# Mutations in an antibody Fv against a Comamonas hemerythrin domain-containing protein

Target sequence: MSAPSASALLQQQHEDIDFGVQGAMDGSSDQVELARSLELLRTHLYLEEAVLFPALEGSVGLSIMVMEREHGLMWPLMESLAQACREGAKLETMQDALDELFGLLQLHNPKEEQILYSVADDHAGLAEALAAAQVPEGWACKAVVRSRG

Starting Fv: VH: EVQLQESGPSLVKPSQTLSLTCSVTGDSVTNYPWSWIRKFPGNKLEYMGYIDDDGDTYYHPSLKSRISITRDTSKNQYYLQLNSVTTEDTATYYCARGYSLYWGQGTSVTVSS VL: DIVLTQSPATLSVTPGDSVSLSCRASQSVGFRLHWYQQKSHESPRLLIKYINIRESGIPSRFSGSGSGTDFTLSINSVETEDFGMYFCQQRYKNQITFGGGTKLEIK

Co-folded model of the target and the binder:
């Protein structure tokens, strides 16, 4: 059984995140499951910005800039939802933020899959680097770090 | 394998109270919201309301003055009461799990003198 | 309340035809627009969720599209098992309403 390619790994994460957000939206899961999906989203954004995007910047650099900007739009929603989960808030109170995050994901994810993931497997060692990476303590996406400073 | 089964009278007289039971197996009525929906002759669907995991209720505004949704967690059942029925309440009544709705089989209720 | 208007009320087709069913909302419902199928003597079944996501087990001939207030369910090459009622449903801010339905029947 072979390890997944870079594109397969990242696309599976998109599907898992979407499924978890949908479960919170439709009442089929709880805030513990939502928190796990949000943590996967945080990890996913790190893998893209620290590992994937640097490997691809020579070929699809303009698309990477758009993706980074869109990560910045998602980040406050992701953090607000994660905080609500830690506070034990009811999913009913999170629905406006979930709608907004889901909408951003539906616009964002196909662009990454079509433009970036389609060429990711051309880069030797990328799948292994993605699988090995660990999110540093206190990491935030590039767009958010830029806005702080 | 969640199963929902509606039960109650098939005939109710005008001005009486319609009472229906939804029996749930394979899941707990303390998990997820649980809904009542009805389908009129002519295939119009109306969402009636729900009871959530905490026991709080929501009712459609047009029904609010005469509807009650309750539950009995020891029996794993929830209930619809609709007061002061008229012939316009003749419908097939469904119970359903969640907001994305997993539907029961439905029970036909006729309101007639 | 958000009103969902489905058209046409009845659509008569021959198996093999491709069809589109319309659902219009009185205000934006975001992504919370779903499609259900109900065949004779059966309970409604979820076909398409969140505008365009097929539920598991639903054939690829069914697809959803639209945005804002205008939504479409498409069936490519209708099969005899597809005849029945089709309803759209919205769940904006946990208030659920249904469209009036479209009956798909054999010509």
């Amino acid at each position: 059984m072979s390890a997944p390619s870079a594109s397969a790994l990242l696309q599976q994460q998109h599907e898992d995140i979407d499924f978890g957000v949908q479960g919170a939206m439709d009442g089929s899961s709880d805030q513990v499951e939502l928190a796990r999906s949000l943590e996967l989203l945080r990890t996913h954004l790190y893998l893209e910005e620290a590992v994937l995007f640097p490997a691809l910047e020579g070929s699809v650099g303009l698309s990477i800039m758009v993706m980074e900007r869109e990560h910045g739009l998602m980040w406050p929603l992701m953090e607000s939802l994660a905080q609500a989960c830690r506070e034990g808030a009811k999913l009913e109170t999170m629905q406006d933020a979930l709608d907004e995050l889901f909408g951003l994901l539906q616009l964002h994810n196909p662009k990454e899959e079509q433009i970036l993931y389609s060429v990711a497997d051309d880069h030797a060692g990328l799948a292994e680097a993605l699988a090995a990476a660990q999110v540093p303590e206190g990491w935030a996406c590039k767009a958010v770090v830029r806005s702080r400073g | 394998e969640v199963q929902l089964q509606e039960s109650g009278p098939s005939l109710v007289k005008p001005s009486q109270t319609l009472s229906l039971t939804c029996s749930v197996t394979g899941d707990s009525v303390t998990n997820y919201p649980w809904s009542w929906i009805r389908k009129f002759p002519g295939n119009k669907l109306e969402y009636m309301g729900y009871i959530d995991d905490d026991g709080d209720t929501y009712y459609h505004p047009s029904l609010k003055s005469r509807i009650s949704i309750t539950r009995d967690t020891s029996k794993n059942q929830y209930y619809l009461q609709l007061n002061s029925v008229t012939t316009e309440d003749t419908a097939t009544y469904y119970c359903a799990r969640g907001y994305s709705l997993y539907w029961g089989q439905g029970t036909s209720v006729t309101v007639s003198s | 309340d958000i009103v969902l208007t489905q058209s046409p009320a009845t659509l008569s087709v021959t198996p093999g035809d491709s069809v589109s069913l319309s659902c219009r909302a009185s205000q934006s419902v975001g992504f919370r627009l779903h499609w259900y199928q109900q065949k004779s003597h059966e309970s409604p079944r979820l076909l398409i969720k969140y505008i365009n996501i097929r539920e598991s087990g639903i054939p690829s001939r069914f697809s959803g599209s639209g945005s804002g207030t205008d939504f479409t369910l498409s069936i490519n090459s209708v099969e005899t098992e597809d005849f029945g009622m089709y309803f759209c449903q919205q769940r904006y801010k946990n208030q659920i309403t249904f469209g009036g339905g479209t009956k798909l029947e054999i010509k």

The site on this hemerythrin domain-containing protein comprises a helix and loop spanning Gln22 to Gln31, and a second, largely helical stretch from Lys90 to Gln106. HC and LC mark the binder's heavy and light chains, each numbered sequentially, and unprefixed residues belong to the target. All structures and binding changes are computed predictions, not experimental observations. The starting Fv is the initial lead.

## LC Y50V/R91H

In the LC Y50V/R91H design, predicted binding is far weaker than in the current lead. LC Tyr50 in CDR-L2 packs against Gln22, Met25 and Phe102, while LC Arg91 in CDR-L3 hydrogen-bonds to the Met25 backbone. The shorter replacements may not reach these partners, but the design yields no reliable pose to check.

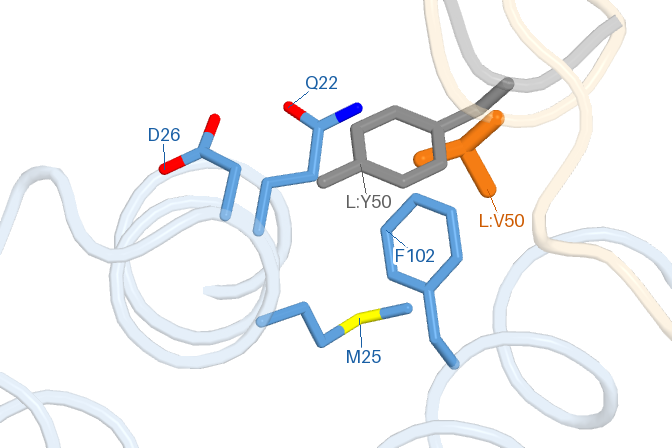
LC Y50V near Gln22, Met25, Asp26 and Phe102, with the old side chain gray, the new one orange and target residues blue. The close-ups each come from a single predicted structure, whose polar contacts are dashed; the description keeps to bonds found in a majority of the models.

## HC D54E/S100G

With HC D54E/S100G, the binder is predicted to bind about as tightly. HC Glu54 in CDR-H2 keeps the aspartate's salt bridge to Lys90, though not its packing. HC Gly100 gives up the serine's contact with Asp26, suggesting that this contact is dispensable. The lead is unchanged.

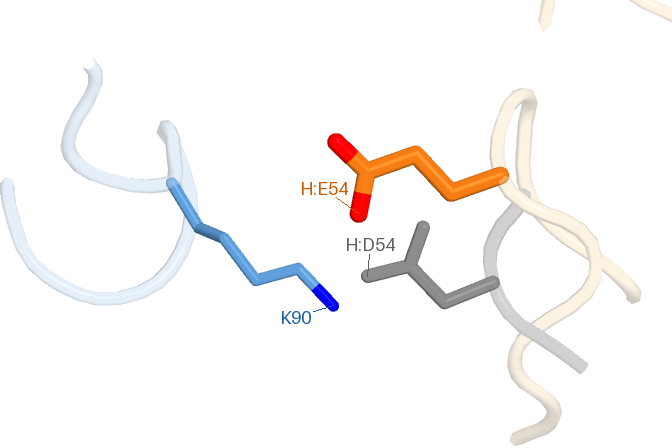
HC D54E beside Lys90.

## HC Y32I/LC Y50R

HC Y32I/LC Y50R is expected to lower affinity sharply. In the lead, HC Tyr32 in CDR-H1 lies against Gly27 and Ser28 and hydrogen-bonds to the Ser28 backbone. Both its ring and that of LC Tyr50 are removed, so neither mutation can be singled out.

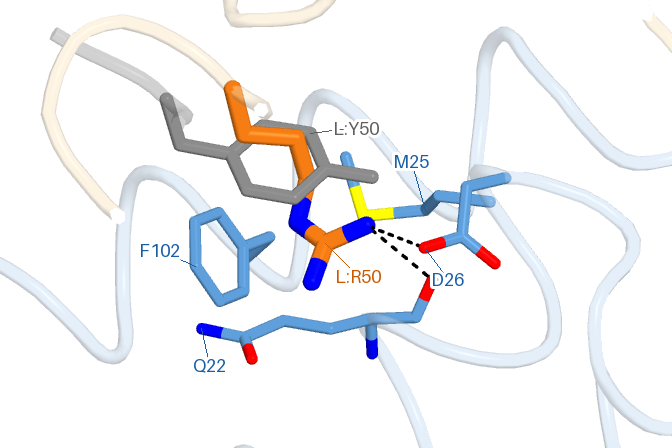
LC Y50R near Gln22, Met25, Asp26 and Phe102.

## HC P33Y/LC R32H

The HC P33Y/LC R32H design has much weaker predicted binding and no dependable pose. HC Pro33 only grazes Gly27, whereas LC Arg32 in CDR-L1 forms a salt bridge with Asp99 and hydrogen bonds to Gln95 and the Met25 backbone. Histidine, shorter and mostly neutral, probably cannot sustain this network.

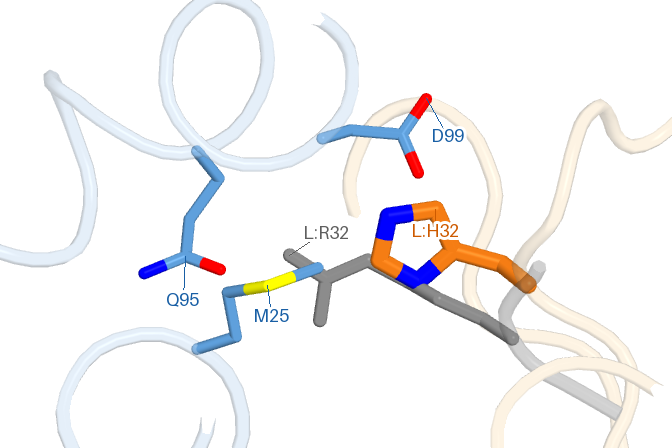
LC R32H near Met25, Gln95 and Asp99.

## LC Y50R

With LC Y50R alone, the modelled binder holds the target far less tightly. This mutation is therefore sufficient for a large loss. A flexible, charged side chain is probably a poor substitute for an aromatic ring against the nonpolar Met25 and Phe102.

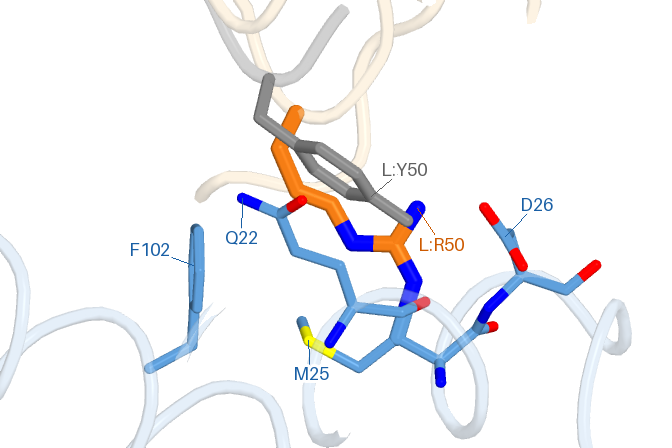
LC Y50R shown with Gln22, Met25, Asp26 and Phe102.

## HC Y32N/LC R32Y

HC Y32N/LC R32Y is expected to reduce affinity greatly. The model cannot place this design with confidence, but tyrosine lacks the charge that pairs LC Arg32 with Asp99. The simultaneous loss of HC Tyr32's ring over the target loop may also contribute.

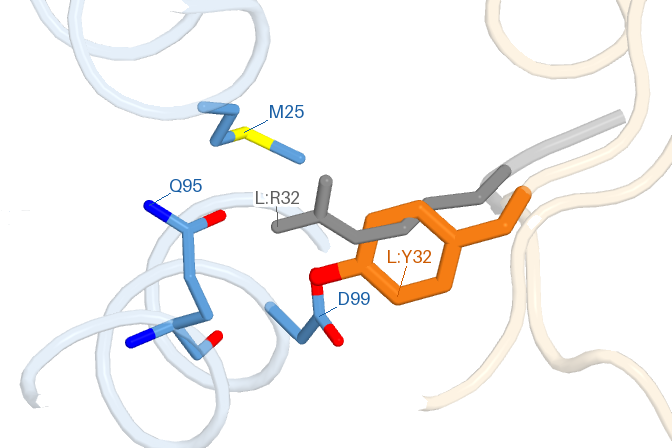
LC R32Y, superposed on the lead's pose, near Met25, Gln95 and Asp99.

## HC Y99E

In the HC Y99E design, predicted binding is weaker than in the current lead, and the pose is uncertain. HC Tyr99 in CDR-H3 packs against Asp26 and Gly27 and makes a backbone-to-backbone hydrogen bond with Asp26. Glutamate offers less packing surface and may be repelled by this acidic neighborhood.

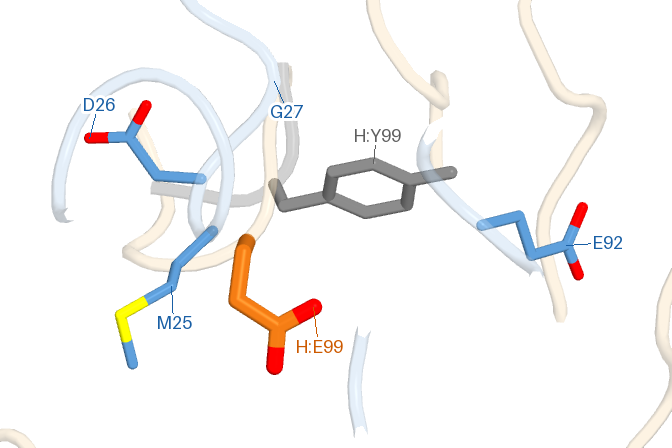
HC Y99E near Met25, Asp26, Gly27 and Glu92.

## HC D52T/Y99I

With HC D52T/Y99I, the binder is predicted to bind less tightly. Threonine removes the negative charge of HC Asp52 near Glu92, yet no net benefit appears. Since uncharged isoleucine also accompanies a loss at HC 99, the tyrosine ring itself may matter.

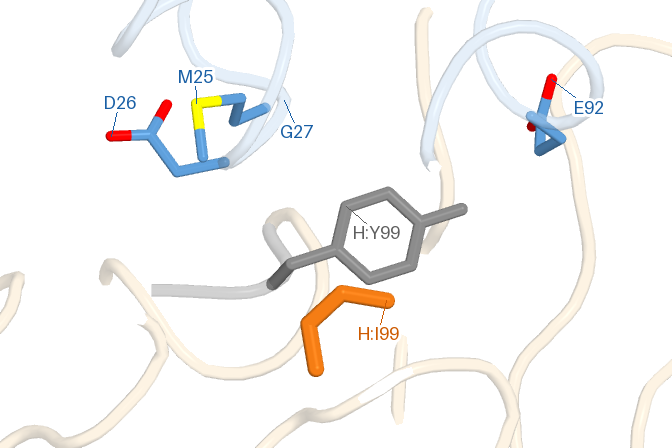
HC Y99I near Met25, Asp26, Gly27 and Glu92.

## HC L101M

HC L101M is expected to raise affinity. HC Leu101 in CDR-H3 has no stable target contact, whereas methionine packs against Asp26, and HC Pro33 now settles against Gly27. The flexible, unbranched side chain may fit this edge of the site better. This design becomes the current lead.

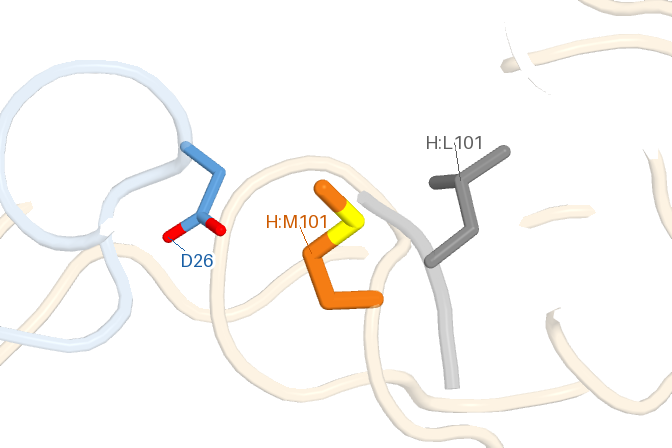
HC L101M beside Asp26.

## HC P33L/LC Y50I

In the HC P33L/LC Y50I design, computed binding is far weaker. The mutations disturb the proline resting on Gly27 and remove LC Tyr50, which in this lead also hydrogen-bonds to the Gln22 backbone. Isoleucine is hydrophobic but has neither ring nor hydroxyl, a plausible cause of the loss.

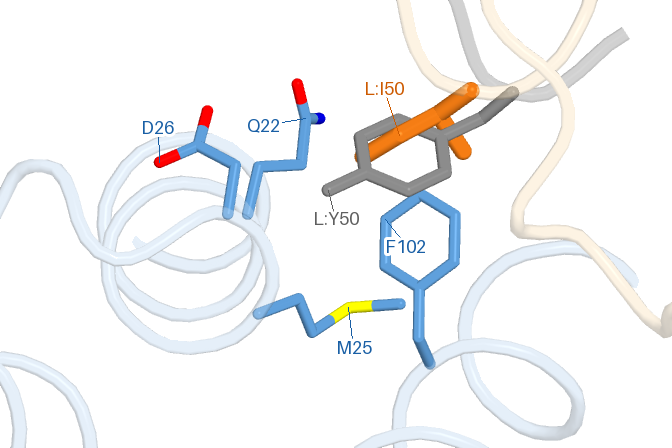
LC Y50I near Gln22, Met25, Asp26 and Phe102.

## HC Y32F/LC Y50E

With HC Y32F/LC Y50E, the binder is predicted to bind much less tightly. Phenylalanine preserves the ring that packs along Gly27 to Ser29, so suspicion falls on LC Glu50. It would put a carboxylate beside Met25, Phe102 and the acidic Asp26, although no reliable pose confirms this.

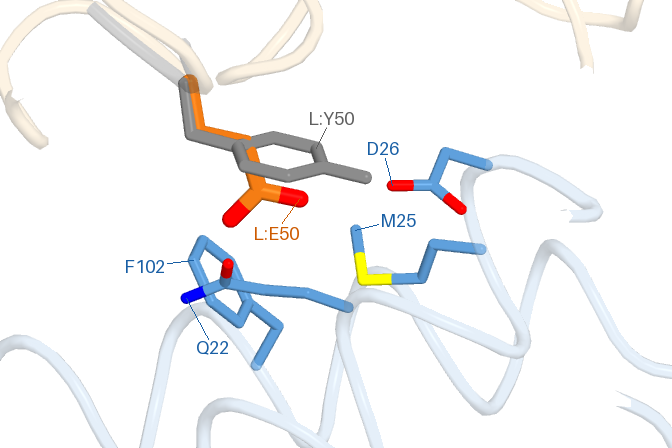
LC Y50E, superposed on the lead's pose, near Gln22, Met25, Asp26 and Phe102.

## HC Y32G/M101L

HC Y32G/M101L is expected to leave affinity roughly intact. HC Gly32 loses the tyrosine's contacts with Gly27 to Ser29, while the restored leucine now packs against Asp26. The ring at HC 32 thus seems dispensable, and methionine's advantage may depend on context. The lead retains HC Tyr32 and HC Met101.

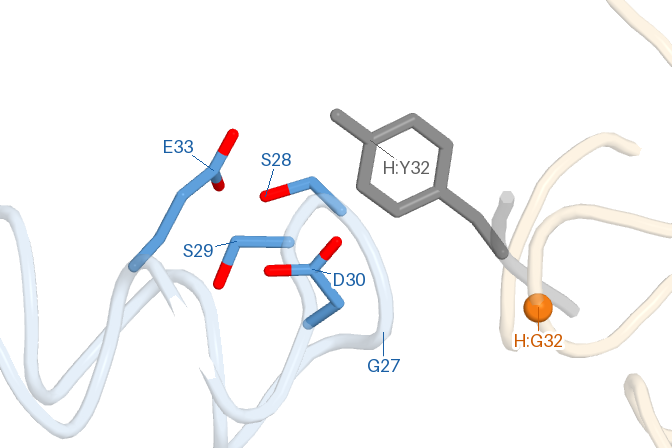
HC Y32G near Gly27, Ser28, Ser29 and Asp30.

## HC R97G/M101N

In the HC R97G/M101N design, predicted binding is far weaker, with no credible pose. HC Arg97 only brushes Ser28, and HC Met101 packs against Asp26. These modest contacts do not readily explain so large a loss. The mutations may instead unsettle CDR-H3, whose base they flank.

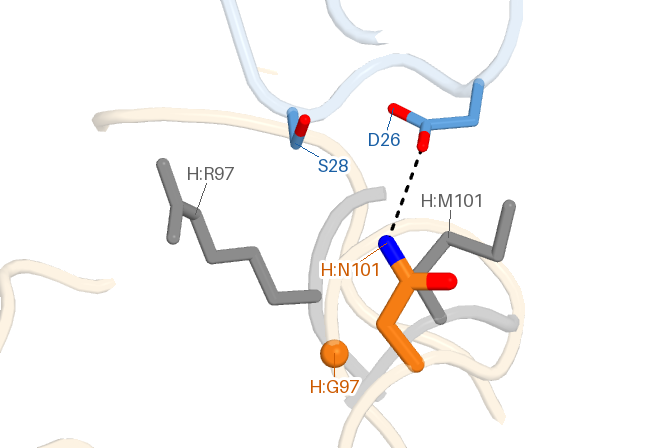
HC M101N and HC R97G near Asp26 and Ser28.

## HC Y32F/LC Y50R

With HC Y32F/LC Y50R, modelled binding is far less tight. This agrees with the result for LC Y50R alone. Keeping a ring at HC 32 apparently cannot compensate for losing the one against Met25 and Phe102.

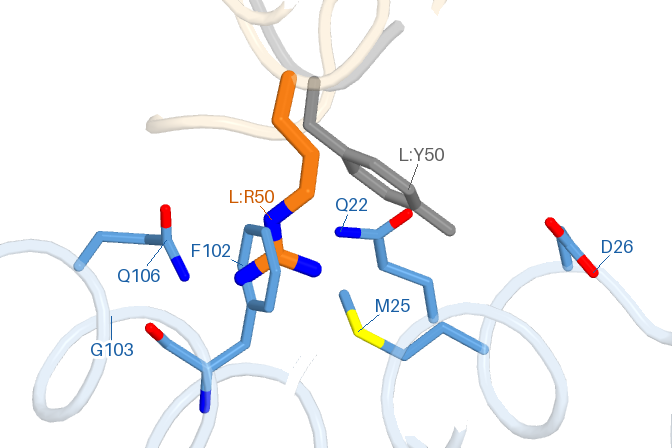
LC Y50R, superposed on the lead's pose, near Gln22, Met25, Asp26 and Phe102.

## HC Y32G/P33Y

HC Y32G/P33Y is expected to increase affinity. HC Gly32 only skims the target loop, but HC Tyr33 packs against Gly27 and Leu91 and forms a backbone hydrogen bond with Gly27. Replacing proline supplies a backbone NH, and the adjacent glycine may let CDR-H1 adjust, though their contributions are not separated.

The earlier loss with HC P33Y now seems more attributable to LC R32H. Elsewhere, HC Asp52 no longer lies close to Glu92, while HC Asp53 approaches the like-charged Asp30. Both mutations join HC L101M in the current lead.

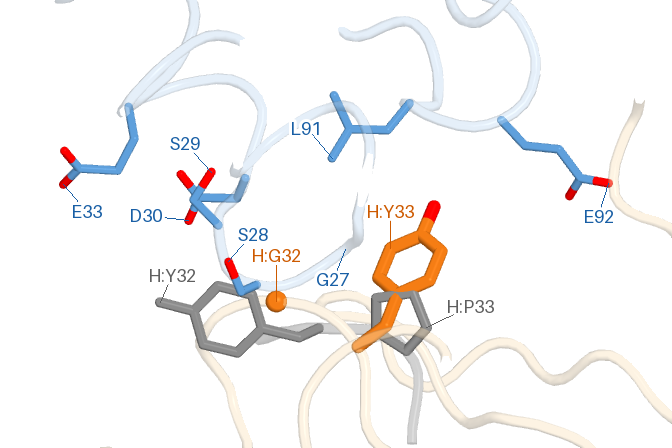
HC Y32G and HC P33Y near Gly27, Ser28, Ser29, Leu91 and Glu92.

## HC R97T/LC I53Q

In the HC R97T/LC I53Q design, computed binding is much weaker and the pose is unresolved. In the lead, HC Arg97 now packs against Ser28 and hydrogen-bonds to its backbone, while LC Ile53 in CDR-L2 rests on Phe102. Threonine is probably too short for the former role, and glutamine too polar for the latter.

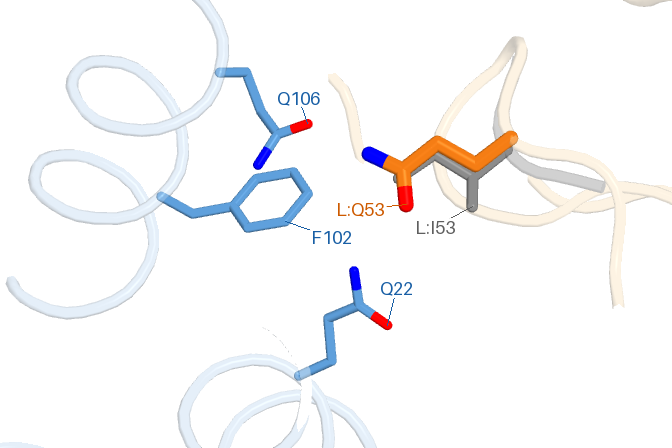
LC I53Q, superposed on the lead's pose, near Gln22, Phe102 and Gln106.

## HC D53N/LC R91N

With HC D53N/LC R91N, the binder is predicted to bind far more tightly. HC Asn53 in CDR-H2 removes the like-charge pairing with Asp30, packs against that residue and hydrogen-bonds to Gln31. LC Asn91 gives up the arginine's hydrogen bond to Gln95 and sits loosely by Met25 and Asp26, while LC Tyr50 gains a hydrogen bond to Asp26.

Relief of repulsion is a plausible explanation, but neither mutation is tested alone. Both are carried forward.

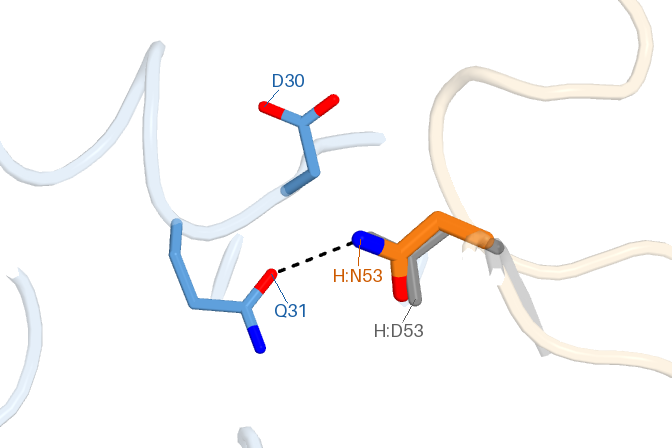
HC D53N beside Asp30 and Gln31.

## Final design

The best design overall carries HC Y32G/P33Y/D53N/L101M and LC R91N. Its interface is modelled with confidence, and its predicted binding is far stronger than that of the starting Fv.

Final Fv: VH: EVQLQESGPSLVKPSQTLSLTCSVTGDSVTNGYWSWIRKFPGNKLEYMGYIDNDGDTYYHPSLKSRISITRDTSKNQYYLQLNSVTTEDTATYYCARGYSMYWGQGTSVTVSS VL: DIVLTQSPATLSVTPGDSVSLSCRASQSVGFRLHWYQQKSHESPRLLIKYINIRESGIPSRFSGSGSGTDFTLSINSVETEDFGMYFCQQNYKNQITFGGGTKLEIK

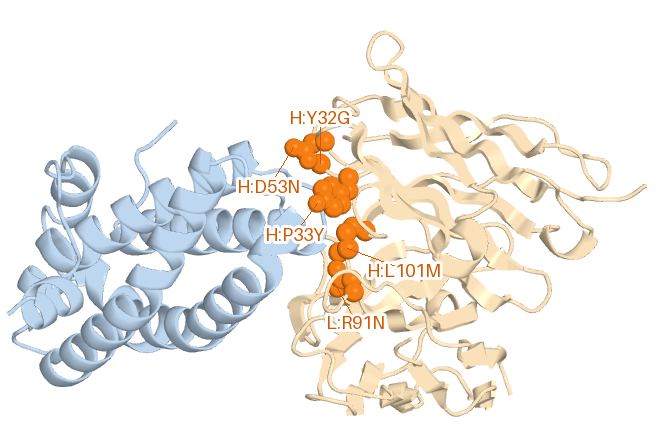
The final complex, with the target pale blue, the binder pale orange and side chains that differ from the start as orange spheres.

## What the predictions favor

On the light chain, the predictions favor tyrosine at LC 50, packing against Met25 and Phe102 and hydrogen-bonding to Gln22 and Asp26. They also favor arginine at LC 32, linking Met25, Gln95 and Asp99. Every design replacing either residue fares far worse, although only LC Y50R is tested alone. A nonpolar LC 53 appears to suit Phe102.

On the heavy chain, the Asp26 to Ser28 segment is best served by HC Tyr99, HC Arg97, methionine or in some contexts leucine at HC 101, and HC Tyr33 preceded by glycine. Acidic side chains at HC 52, 54 and 56 pair with Lys90, while a neutral amide at HC 53 suits Asp30 and Gln31. The original side chains at HC 32, HC 100 and LC 91 appear dispensable.

The predictions argue against charged or aliphatic replacements for LC Tyr50 and HC Tyr99, against removing the arginines at LC 32 and HC 97, and against placing carboxylates beside Asp26 or Asp30.